Q: What surface of the target does this binder cover? The target is the cyclin-dependent kinases regulatory subunit of Bicyclus anynana, and the binder is an antibody Fv.

Target: MASDITHSYTYEDNEYKYMHVSVSLSLRRKIPKDRLMTETEWRFLGVMLPAGWEHYMIHRPEPHILLFRCKKNK

Starting design: VH: EVKLVESGGGLVQPGGSLKLSCATSGFTFSSSHMYWVRQNSEKRLEWVAFISFDGELQFYADIVKGRFTISRDNAKNTLYLQMSRLKSEDTAMYYCTRGRSLYSASGPKVDAIDDWGQGTLVTVSA VL: DIQMTQTTSSLSASLGDRVTISCRASQDIYNNLNWYQQKPDGTVKLLIFYASNLHSGVPSRFSGSGSGTDYSLTISNLEQEDIATYFCQQDFQLPLTFGGGTKLEIL

Modelled complex:
Amino acid sequence: MASDITHSYTYEDNEYKYMHVSVSLSLRRKIPKDRLMTETEWRFLGVMLPAGWEHYMIHRPEPHILLFRCKKNK
Amino acid sequence: EVKLVESGGGLVQPGGSLKLSCATSGFTFSSSHMYWVRQNSEKRLEWVAFISFDGELQFYADIVKGRFTISRDNAKNTLYLQMSRLKSEDTAMYYCTRGRSLYSASGPKVDAIDDWGQGTLVTVSA
Amino acid sequence: DIQMTQTTSSLSASLGDRVTISCRASQDIYNNLNWYQQKPDGTVKLLIFYASNLHSGVPSRFSGSGSGTDYSLTISNLEQEDIATYFCQQDFQLPLTFGGGTKLEIL
Repeated sequence: MASDITHSYTYEDNEYKYMHVSVSLSLRRKIPKDRLMTETEWRFLGVMLPAGWEHYMIHRPEPHILLFRCKKNK
Repeated sequence: EVKLVESGGGLVQPGGSLKLSCATSGFTFSSSHMYWVRQNSEKRLEWVAFISFDGELQFYADIVKGRFTISRDNAKNTLYLQMSRLKSEDTAMYYCTRGRSLYSASGPKVDAIDDWGQGTLVTVSA
Repeated sequence: DIQMTQTTSSLSASLGDRVTISCRASQDIYNNLNWYQQKPDGTVKLLIFYASNLHSGVPSRFSGSGSGTDYSLTISNLEQEDIATYFCQQDFQLPLTFGGGTKLEIL
């Protein structure tokens, strides 16, 4: 239960910060297969990221790994 | 003009069932997350259920889990709440609410509950 | 569960006054805090989202502030239509939770 979600360290490029979030198999079954999640949806699944982060890409070989990014402010 | 109109409330005995409806207009229903929120006689607001814009995800408050089912018909622009095994604690005004992504002028885009209906009263009394 | 506390349940003030309504979360909610107005007829409207952002169409006399566990709604230059009950609500995590409300009356 408490280990349903694991956050990676943040890494970045010139425009974005990135984070990988791994989810348990039980939680994975709730995740939409064919679209990105809105902020509400991933927050309700238990992903704890600040405002401004987005689910930006589906990694189909490992769908239990959610890919998040946040635009760097200038 | 955004409209959310709840119906289906009434008086029911403990253990009974009701199905609430929320007819919507004035926005693209199939693009909005929807919620049910209730307010008891002590005026406390309590979130009840959530359904994603396409119906793929549903979440429930623990106190209603297994007894209530949220659903939507995007072709009819209607949100539903099927309530079963009703208890006196379920007595409340039930509000249909619409989720939106909101923009701050200088901050991030964030989601929040925006529009609320007028509510429909459910009374569970022996 | 994140408990939201509004310790003041009722507040009286005069037209033109400035009032502040407090809301405390039982843990950090990272500005995921919204304010709602419920008029006496039951109508509910969003005033402030993400702690401090004024919702479209809401008069500028409303403002939100705070961070961490402590948040406030300030209403400047009170008007008659501000008679309502004000609720804070967190959307950081499930279950979504509301404060107990602060009823504002204008003398």

A: It covers a helical stretch containing Glu39, Thr40, Glu41 and Phe44, with loops on either side presenting Pro32, Arg35, Thr38, Met48 and Ala51. All structures and outcomes here are computed predictions, not measurements. HC and LC mark the binder's heavy and light chains, each numbered sequentially; residues without a chain label are the target's.

Q: How do HC p.Ser52Asn, HC p.Asp111Thr and LC p.Phe92Leu affect modelled affinity?

A: Predicted affinity decreases, so the starting design stays. In CDR-H3, HC Asp111 hydrogen-bonds to both the backbone and side chain of Thr40, whereas threonine retains only a backbone bond to Glu39. That loss may outweigh the new hydrogen bond from HC Asn52 to Glu41. LC Leu92 still meets Met48.

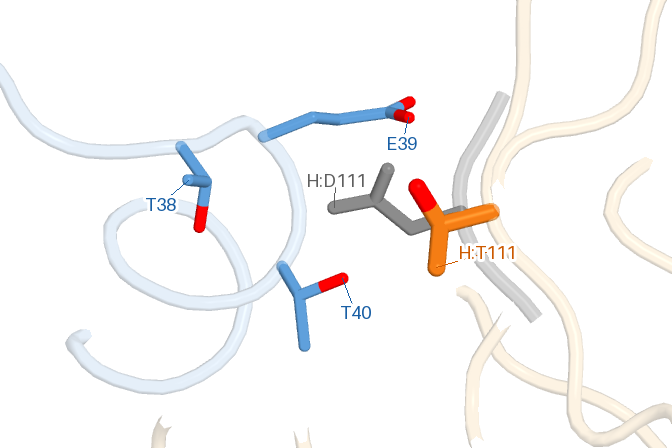
HC p.Asp111Thr, with the old side chain gray, the new one orange, and target Thr38, Glu39 and Thr40 blue. In every panel, a dashed line is a polar contact in that particular model; the discussion ignores those that don't recur across predictions.

Q: Is computed binding worse or better with HC p.His33Arg, HC p.Pro108Met and LC p.Asn32Glu?

A: Far worse, as predicted here, and the mutant has no reliable placement. HC His33 in CDR-H1 normally hydrogen-bonds to Thr38 and nestles against Thr40 and Glu41, where arginine may be too long. LC Glu32 could also repel nearby Glu39.

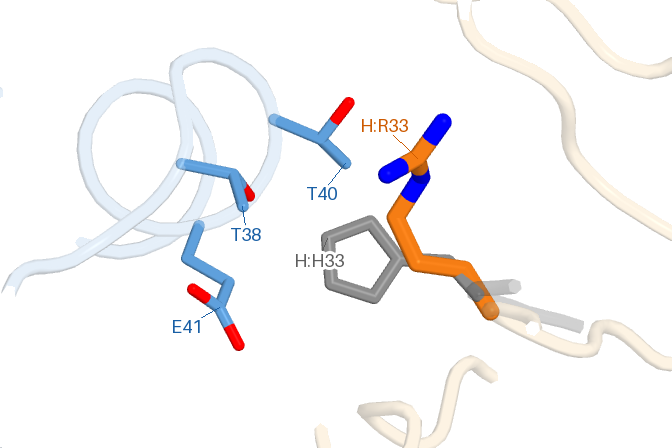
HC p.His33Arg beside target Thr38, Thr40 and Glu41.

Q: Is a mutant with HC p.Leu57His, HC p.Phe59Met and LC p.Leu94Ile predicted to bind more weakly or more strongly?

A: Much more weakly, the prediction suggests, with an uncertain binding mode. Originally HC Leu57 rests against Lys30, Pro32 and Glu41, while HC Phe59 and LC Leu94 both cover Phe44. Disturbed hydrophobic packing is a plausible cause.

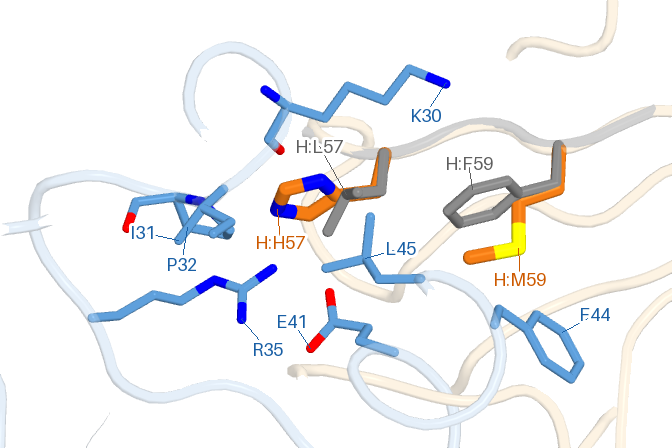
HC p.Leu57His and HC p.Phe59Met laid onto the earlier pose, near target Lys30, Pro32, Glu41 and Phe44.

Q: Give me a call on HC p.Phe53Tyr, HC p.Tyr103Thr and HC p.Pro108Ile: keep, cut or indifferent?

A: Keep; predicted binding improves, making this the best design so far. In CDR-H2, HC Tyr53 preserves the ring contact with Arg35 and adds a hydrogen bond to it. HC Ile108 touches Ala51 as proline does, and neither residue at HC 103 makes lasting contact. The added bond may help, but its effect is not isolated.

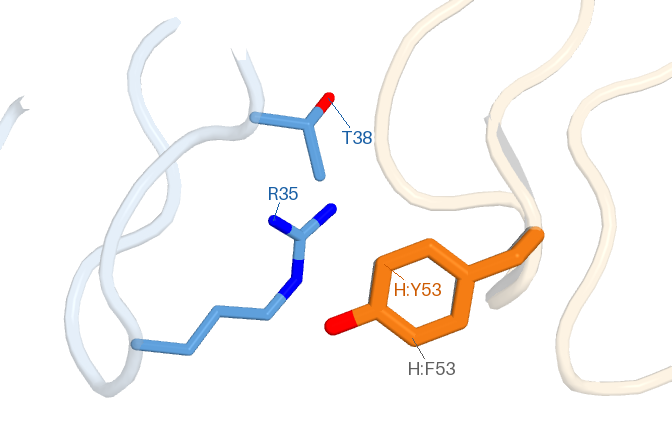
HC p.Phe53Tyr beside target Arg35 and Thr38.

Q: What does HC p.Glu56Phe do to predicted affinity?

A: Modelled affinity increases, and the change carries forward. The CDR-H2 glutamate only grazes Arg35, whereas phenylalanine lies across Lys30, Ile31 and Pro32. Their nonpolar carbons suit an aromatic ring, apparently enough to offset HC Leu57 leaving Pro32 and HC Phe59 leaving Leu45.

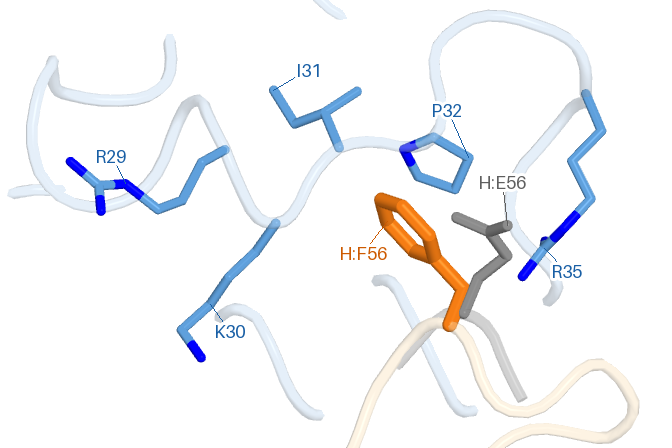
HC p.Glu56Phe beside target Lys30, Ile31, Pro32 and Arg35.

Q: Is modelled binding worse or better with HC p.His33Ala, HC p.Ser52Lys and HC p.Asp54Phe?

A: Far worse in the prediction, which settles on no dependable arrangement. The mutant removes the histidine that bonds to Thr38 and the aspartate that forms a salt bridge with Arg35. Lysine may also crowd the serine's place beside Glu41.

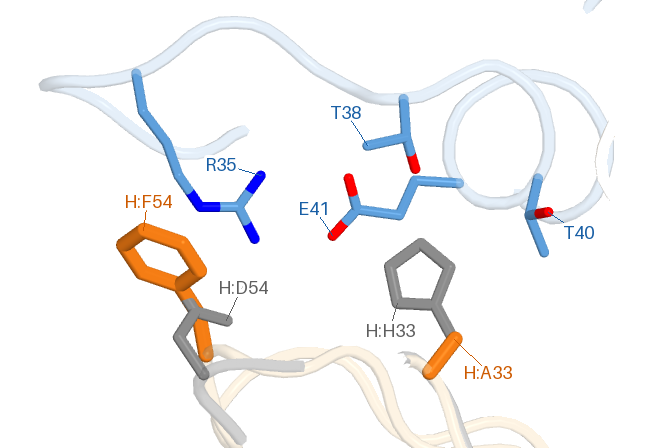
HC p.Asp54Phe and HC p.His33Ala laid onto the earlier pose, near target Arg35, Thr38, Thr40 and Glu41.

Q: Would HC p.Tyr53Lys, HC p.Phe56Tyr and LC p.Leu94Pro make computed binding weaker or stronger?

A: Probably neither; predicted binding is roughly equal, so the best design so far stands. HC Lys53 gives up Arg35, and HC Tyr56 loses Lys30. Possibly in compensation, LC Pro94 reaches Arg43 as well as Phe44, LC Phe92 gains a backbone hydrogen bond to Arg43, and framework HC Trp47 meets Phe44.

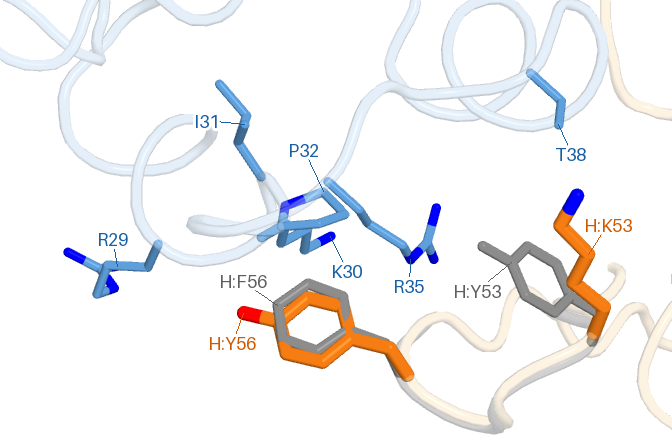
HC p.Phe56Tyr and HC p.Tyr53Lys beside target Lys30, Ile31, Pro32 and Arg35.

Q: Keep, cut or indifferent on HC p.His33Phe, HC p.Asp111Glu and LC p.Tyr50Lys?

A: Cut; computed binding worsens sharply. Phenylalanine cannot supply the histidine's hydrogen bond to Thr38. The longer HC Glu111 still bonds to Thr40 but loses the backbone bonds involving Glu39 and Thr40. Ala51 also loses both LC Tyr50 and its contact with HC Ile108.

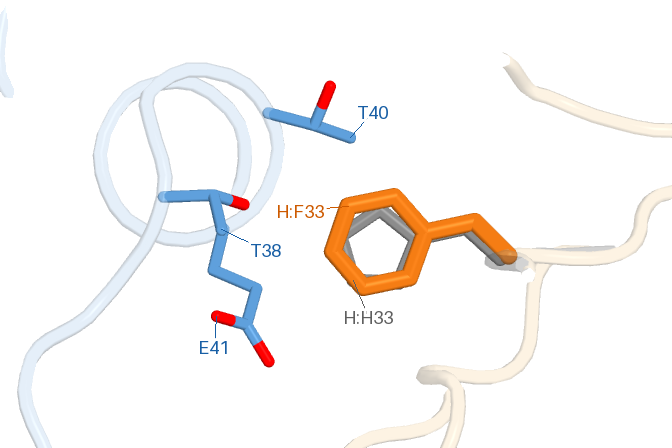
HC p.His33Phe beside target Thr38, Thr40 and Glu41.

Q: Evaluate the effect of HC p.Ser52Tyr on modelled affinity.

A: Predicted affinity decreases greatly. Serine tucks against Glu41, but tyrosine only brushes it and the binder shifts. HC His33 loses Thr38 and Thr40, bonding to Glu41 instead. This suggests there is too little room for a ring at HC 52.

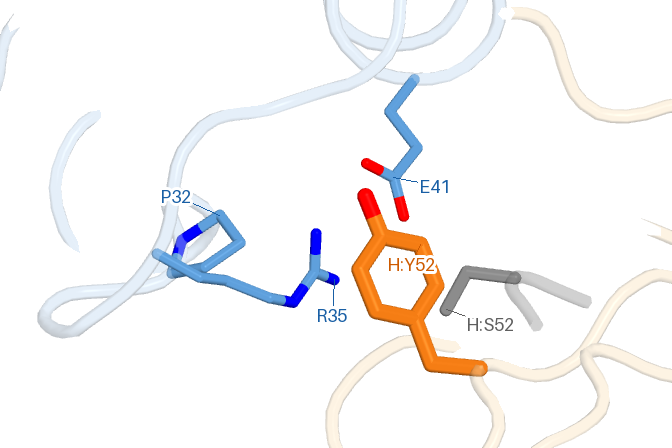
HC p.Ser52Tyr beside target Pro32, Arg35 and Glu41.

Q: Is predicted binding worse or better with HC p.Ser52Asn, HC p.Leu57His and HC p.Phe59Gly?

A: It is expected to be far worse, and no trustworthy complex emerges. Glycine removes a ring from Phe44, while histidine puts a polar group where leucine meets Lys30 and Glu41. Either could matter, as could the larger side chain at HC 52.

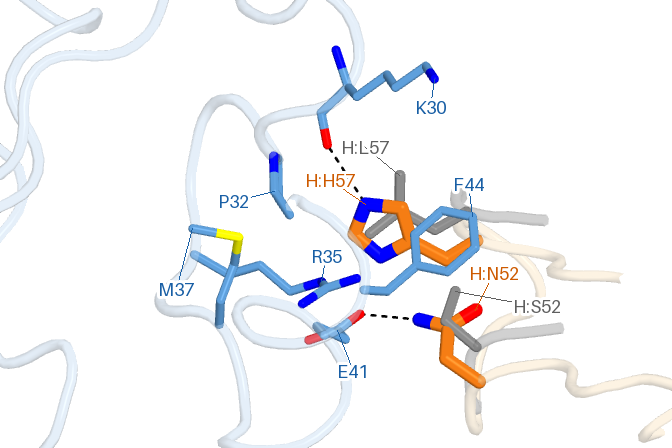
HC p.Leu57His and HC p.Ser52Asn beside target Lys30, Pro32 and Glu41.

Q: Is a mutant with HC p.His33Ser, HC p.Leu57Val and HC p.Ile108Val expected to bind more weakly or more strongly?

A: More weakly, according to the prediction. HC Ser33 appears too short to reach Thr38, Thr40 or Glu41. HC Val57 trades Lys30 for Pro32, and neighbouring HC Phe56 slips off Lys30 and Ile31. HC Val108 retains Ala51.

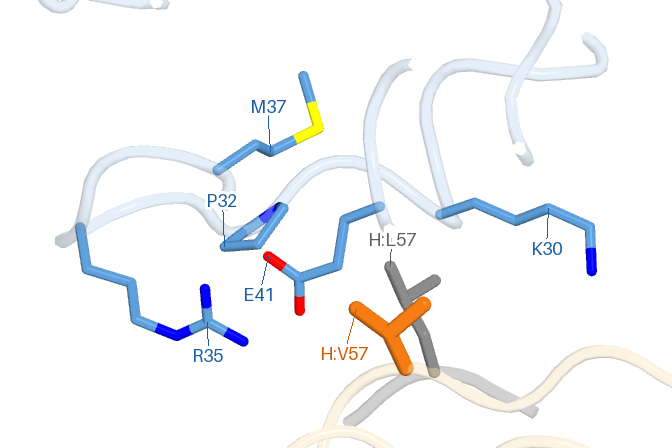
HC p.Leu57Val beside target Lys30, Pro32 and Glu41.

Q: What is your call on HC p.Tyr53Phe, HC p.Phe56Trp and LC p.Leu94Glu?

A: Indifferent; modelled binding is flat, and nothing carries forward. HC Phe53 loses the hydrogen bond to Arg35. HC Trp56 leaves Ile31 but keeps Pro32 and bonds to the Lys30 backbone. LC Glu94 still touches Phe44, joined by HC Trp47, and LC Phe92 gains a backbone bond to Arg43. Gains and losses may cancel.

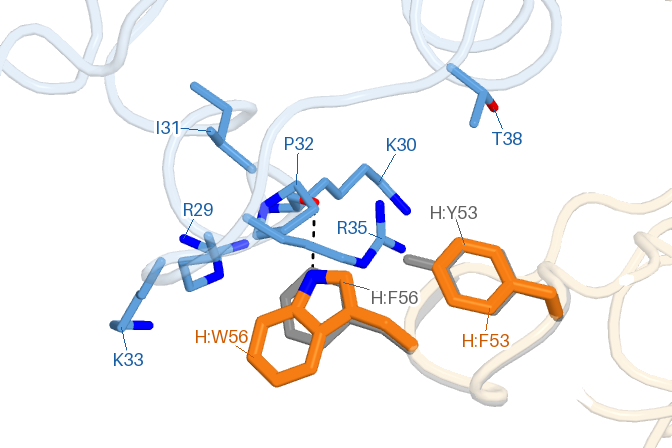
HC p.Phe56Trp and HC p.Tyr53Phe beside target Lys30, Pro32 and Arg35.

Q: How do HC p.Gln58Glu, LC p.Asn31Lys and LC p.Leu94Gly affect computed affinity?

A: Predicted affinity increases, and all three join the best design so far. Glycine in CDR-L3 surrenders most of the leucine's contact with Phe44, but HC Trp47 gains Phe44, HC Phe50 gains Glu41, and LC Phe92 makes its backbone bond to Arg43. Removing bulk may let these neighbours settle closer. HC Glu58 only skims Lys30, though their opposite charges could help, and LC Lys31 makes no stable contact.

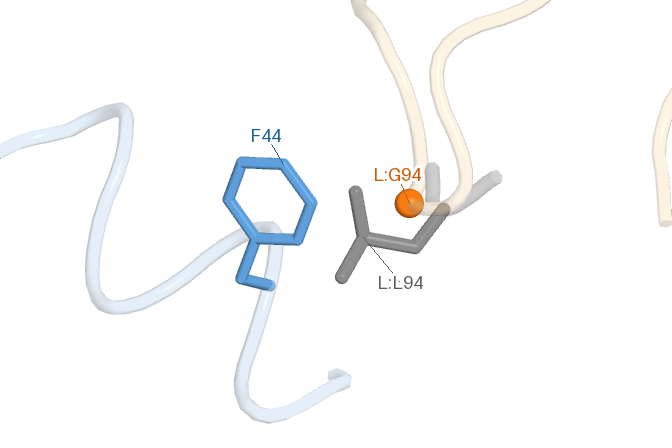
LC p.Leu94Gly beside target Phe44.

Q: Is modelled binding worse or better with HC p.Tyr35Phe, HC p.Phe56Leu and LC p.Gly94Phe?

A: Worse, by the prediction. HC Leu56 holds Pro32 but not Lys30 or Ile31. LC Phe94 reaches Phe44, while LC Phe92 stops resting against Arg43. HC Phe35 keeps Phe44 and adds Thr40, so the other two changes look the likelier causes.

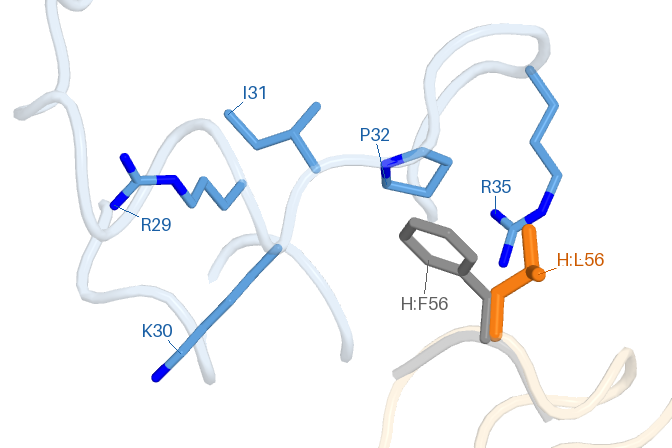
HC p.Phe56Leu beside target Lys30, Ile31 and Pro32.

Q: Would HC p.Ser52Lys, HC p.Tyr53Thr and HC p.Phe59Leu make predicted binding weaker or stronger?

A: Much weaker is the expectation, with no reliable structure to explain it. The mutant removes one ring from Arg35 and another from Lys30, Phe44 and Leu45. Lysine complements the charge of Glu41 but may not fit at HC 52.

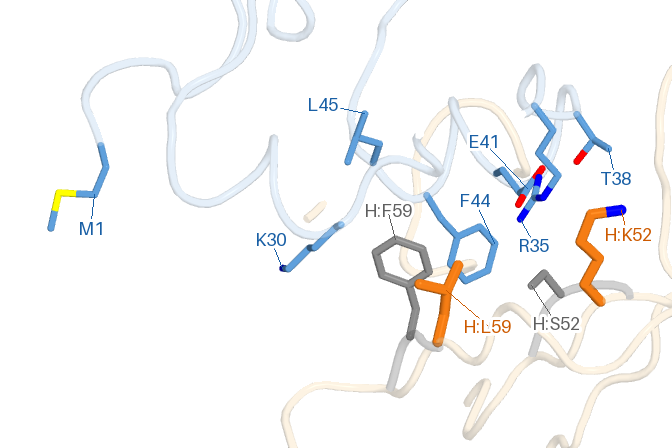
HC p.Phe59Leu and HC p.Ser52Lys beside target Lys30, Glu41, Phe44 and Leu45.

Q: Keep, cut or indifferent on HC p.Phe56Glu, HC p.Ile108Gly and LC p.Gly94Leu?

A: Cut; predicted binding worsens greatly. HC Glu56 abandons the packing across Lys30 to Pro32, and HC Gly108 loses Ala51. LC Leu94 regains Phe44 as HC Trp47 loses it. The combined loss of nonpolar contact probably explains the drop.

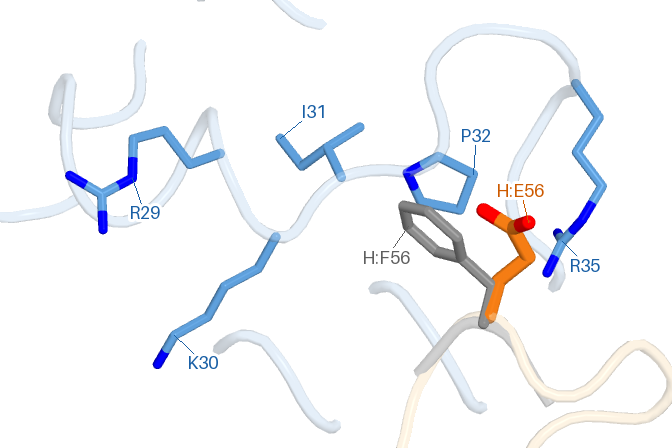
HC p.Phe56Glu beside target Lys30, Ile31, Pro32 and Arg35.

Q: Evaluate the effect of HC p.Asp54Val on predicted affinity.

A: Computed affinity decreases. Valine cannot form the salt bridge with Arg35, and HC Tyr53 loses its hydrogen bond there too. The aspartate's charge pairing seems worth its closeness to negatively charged Glu41.

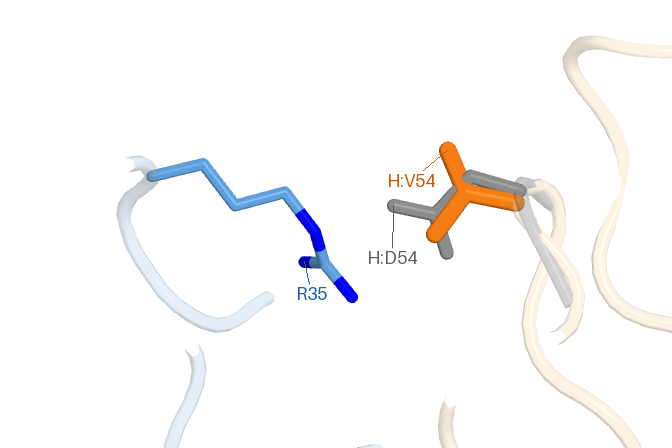
HC p.Asp54Val beside target Arg35.

Q: Which design is best overall?

A: It combines HC p.Phe53Tyr, HC p.Glu56Phe, HC p.Gln58Glu, HC p.Tyr103Thr, HC p.Pro108Ile, LC p.Asn31Lys and LC p.Leu94Gly. It is predicted to bind far better than the start, with a confidently modelled interface.

Final design: VH: EVKLVESGGGLVQPGGSLKLSCATSGFTFSSSHMYWVRQNSEKRLEWVAFISYDGFLEFYADIVKGRFTISRDNAKNTLYLQMSRLKSEDTAMYYCTRGRSLTSASGIKVDAIDDWGQGTLVTVSA VL: DIQMTQTTSSLSASLGDRVTISCRASQDIYKNLNWYQQKPDGTVKLLIFYASNLHSGVPSRFSGSGSGTDYSLTISNLEQEDIATYFCQQDFQGPLTFGGGTKLEIL

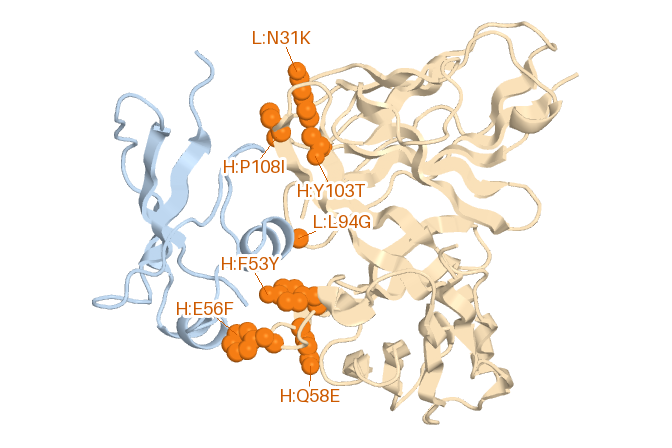
The final complex, with the target pale blue, the binder pale orange and side chains that differ from the start as orange spheres.

Q: What does this target want from a binder?

A: The predictions favor precise polar contacts surrounded by aromatic packing. Single changes give the clearest lessons: a ring at HC 56 across Lys30 to Pro32, aspartate at HC 54 for Arg35, and a small residue at HC 52 beside Glu41.

Combined changes suggest keeping HC His33 and HC Asp111 for hydrogen bonds along Thr38 to Thr40, HC Tyr53 at Arg35, HC Leu57 and HC Phe59 over Lys30 and Phe44, and nonpolar cover on Ala51. Glycine at LC 94 may leave room for neighbours to close in.

The predictions argue against bulk at HC 52, breaking the Arg35 salt bridge, replacing the residues that hydrogen-bond along Thr38 to Thr40, and thinning the heavy chain's hydrophobic cover.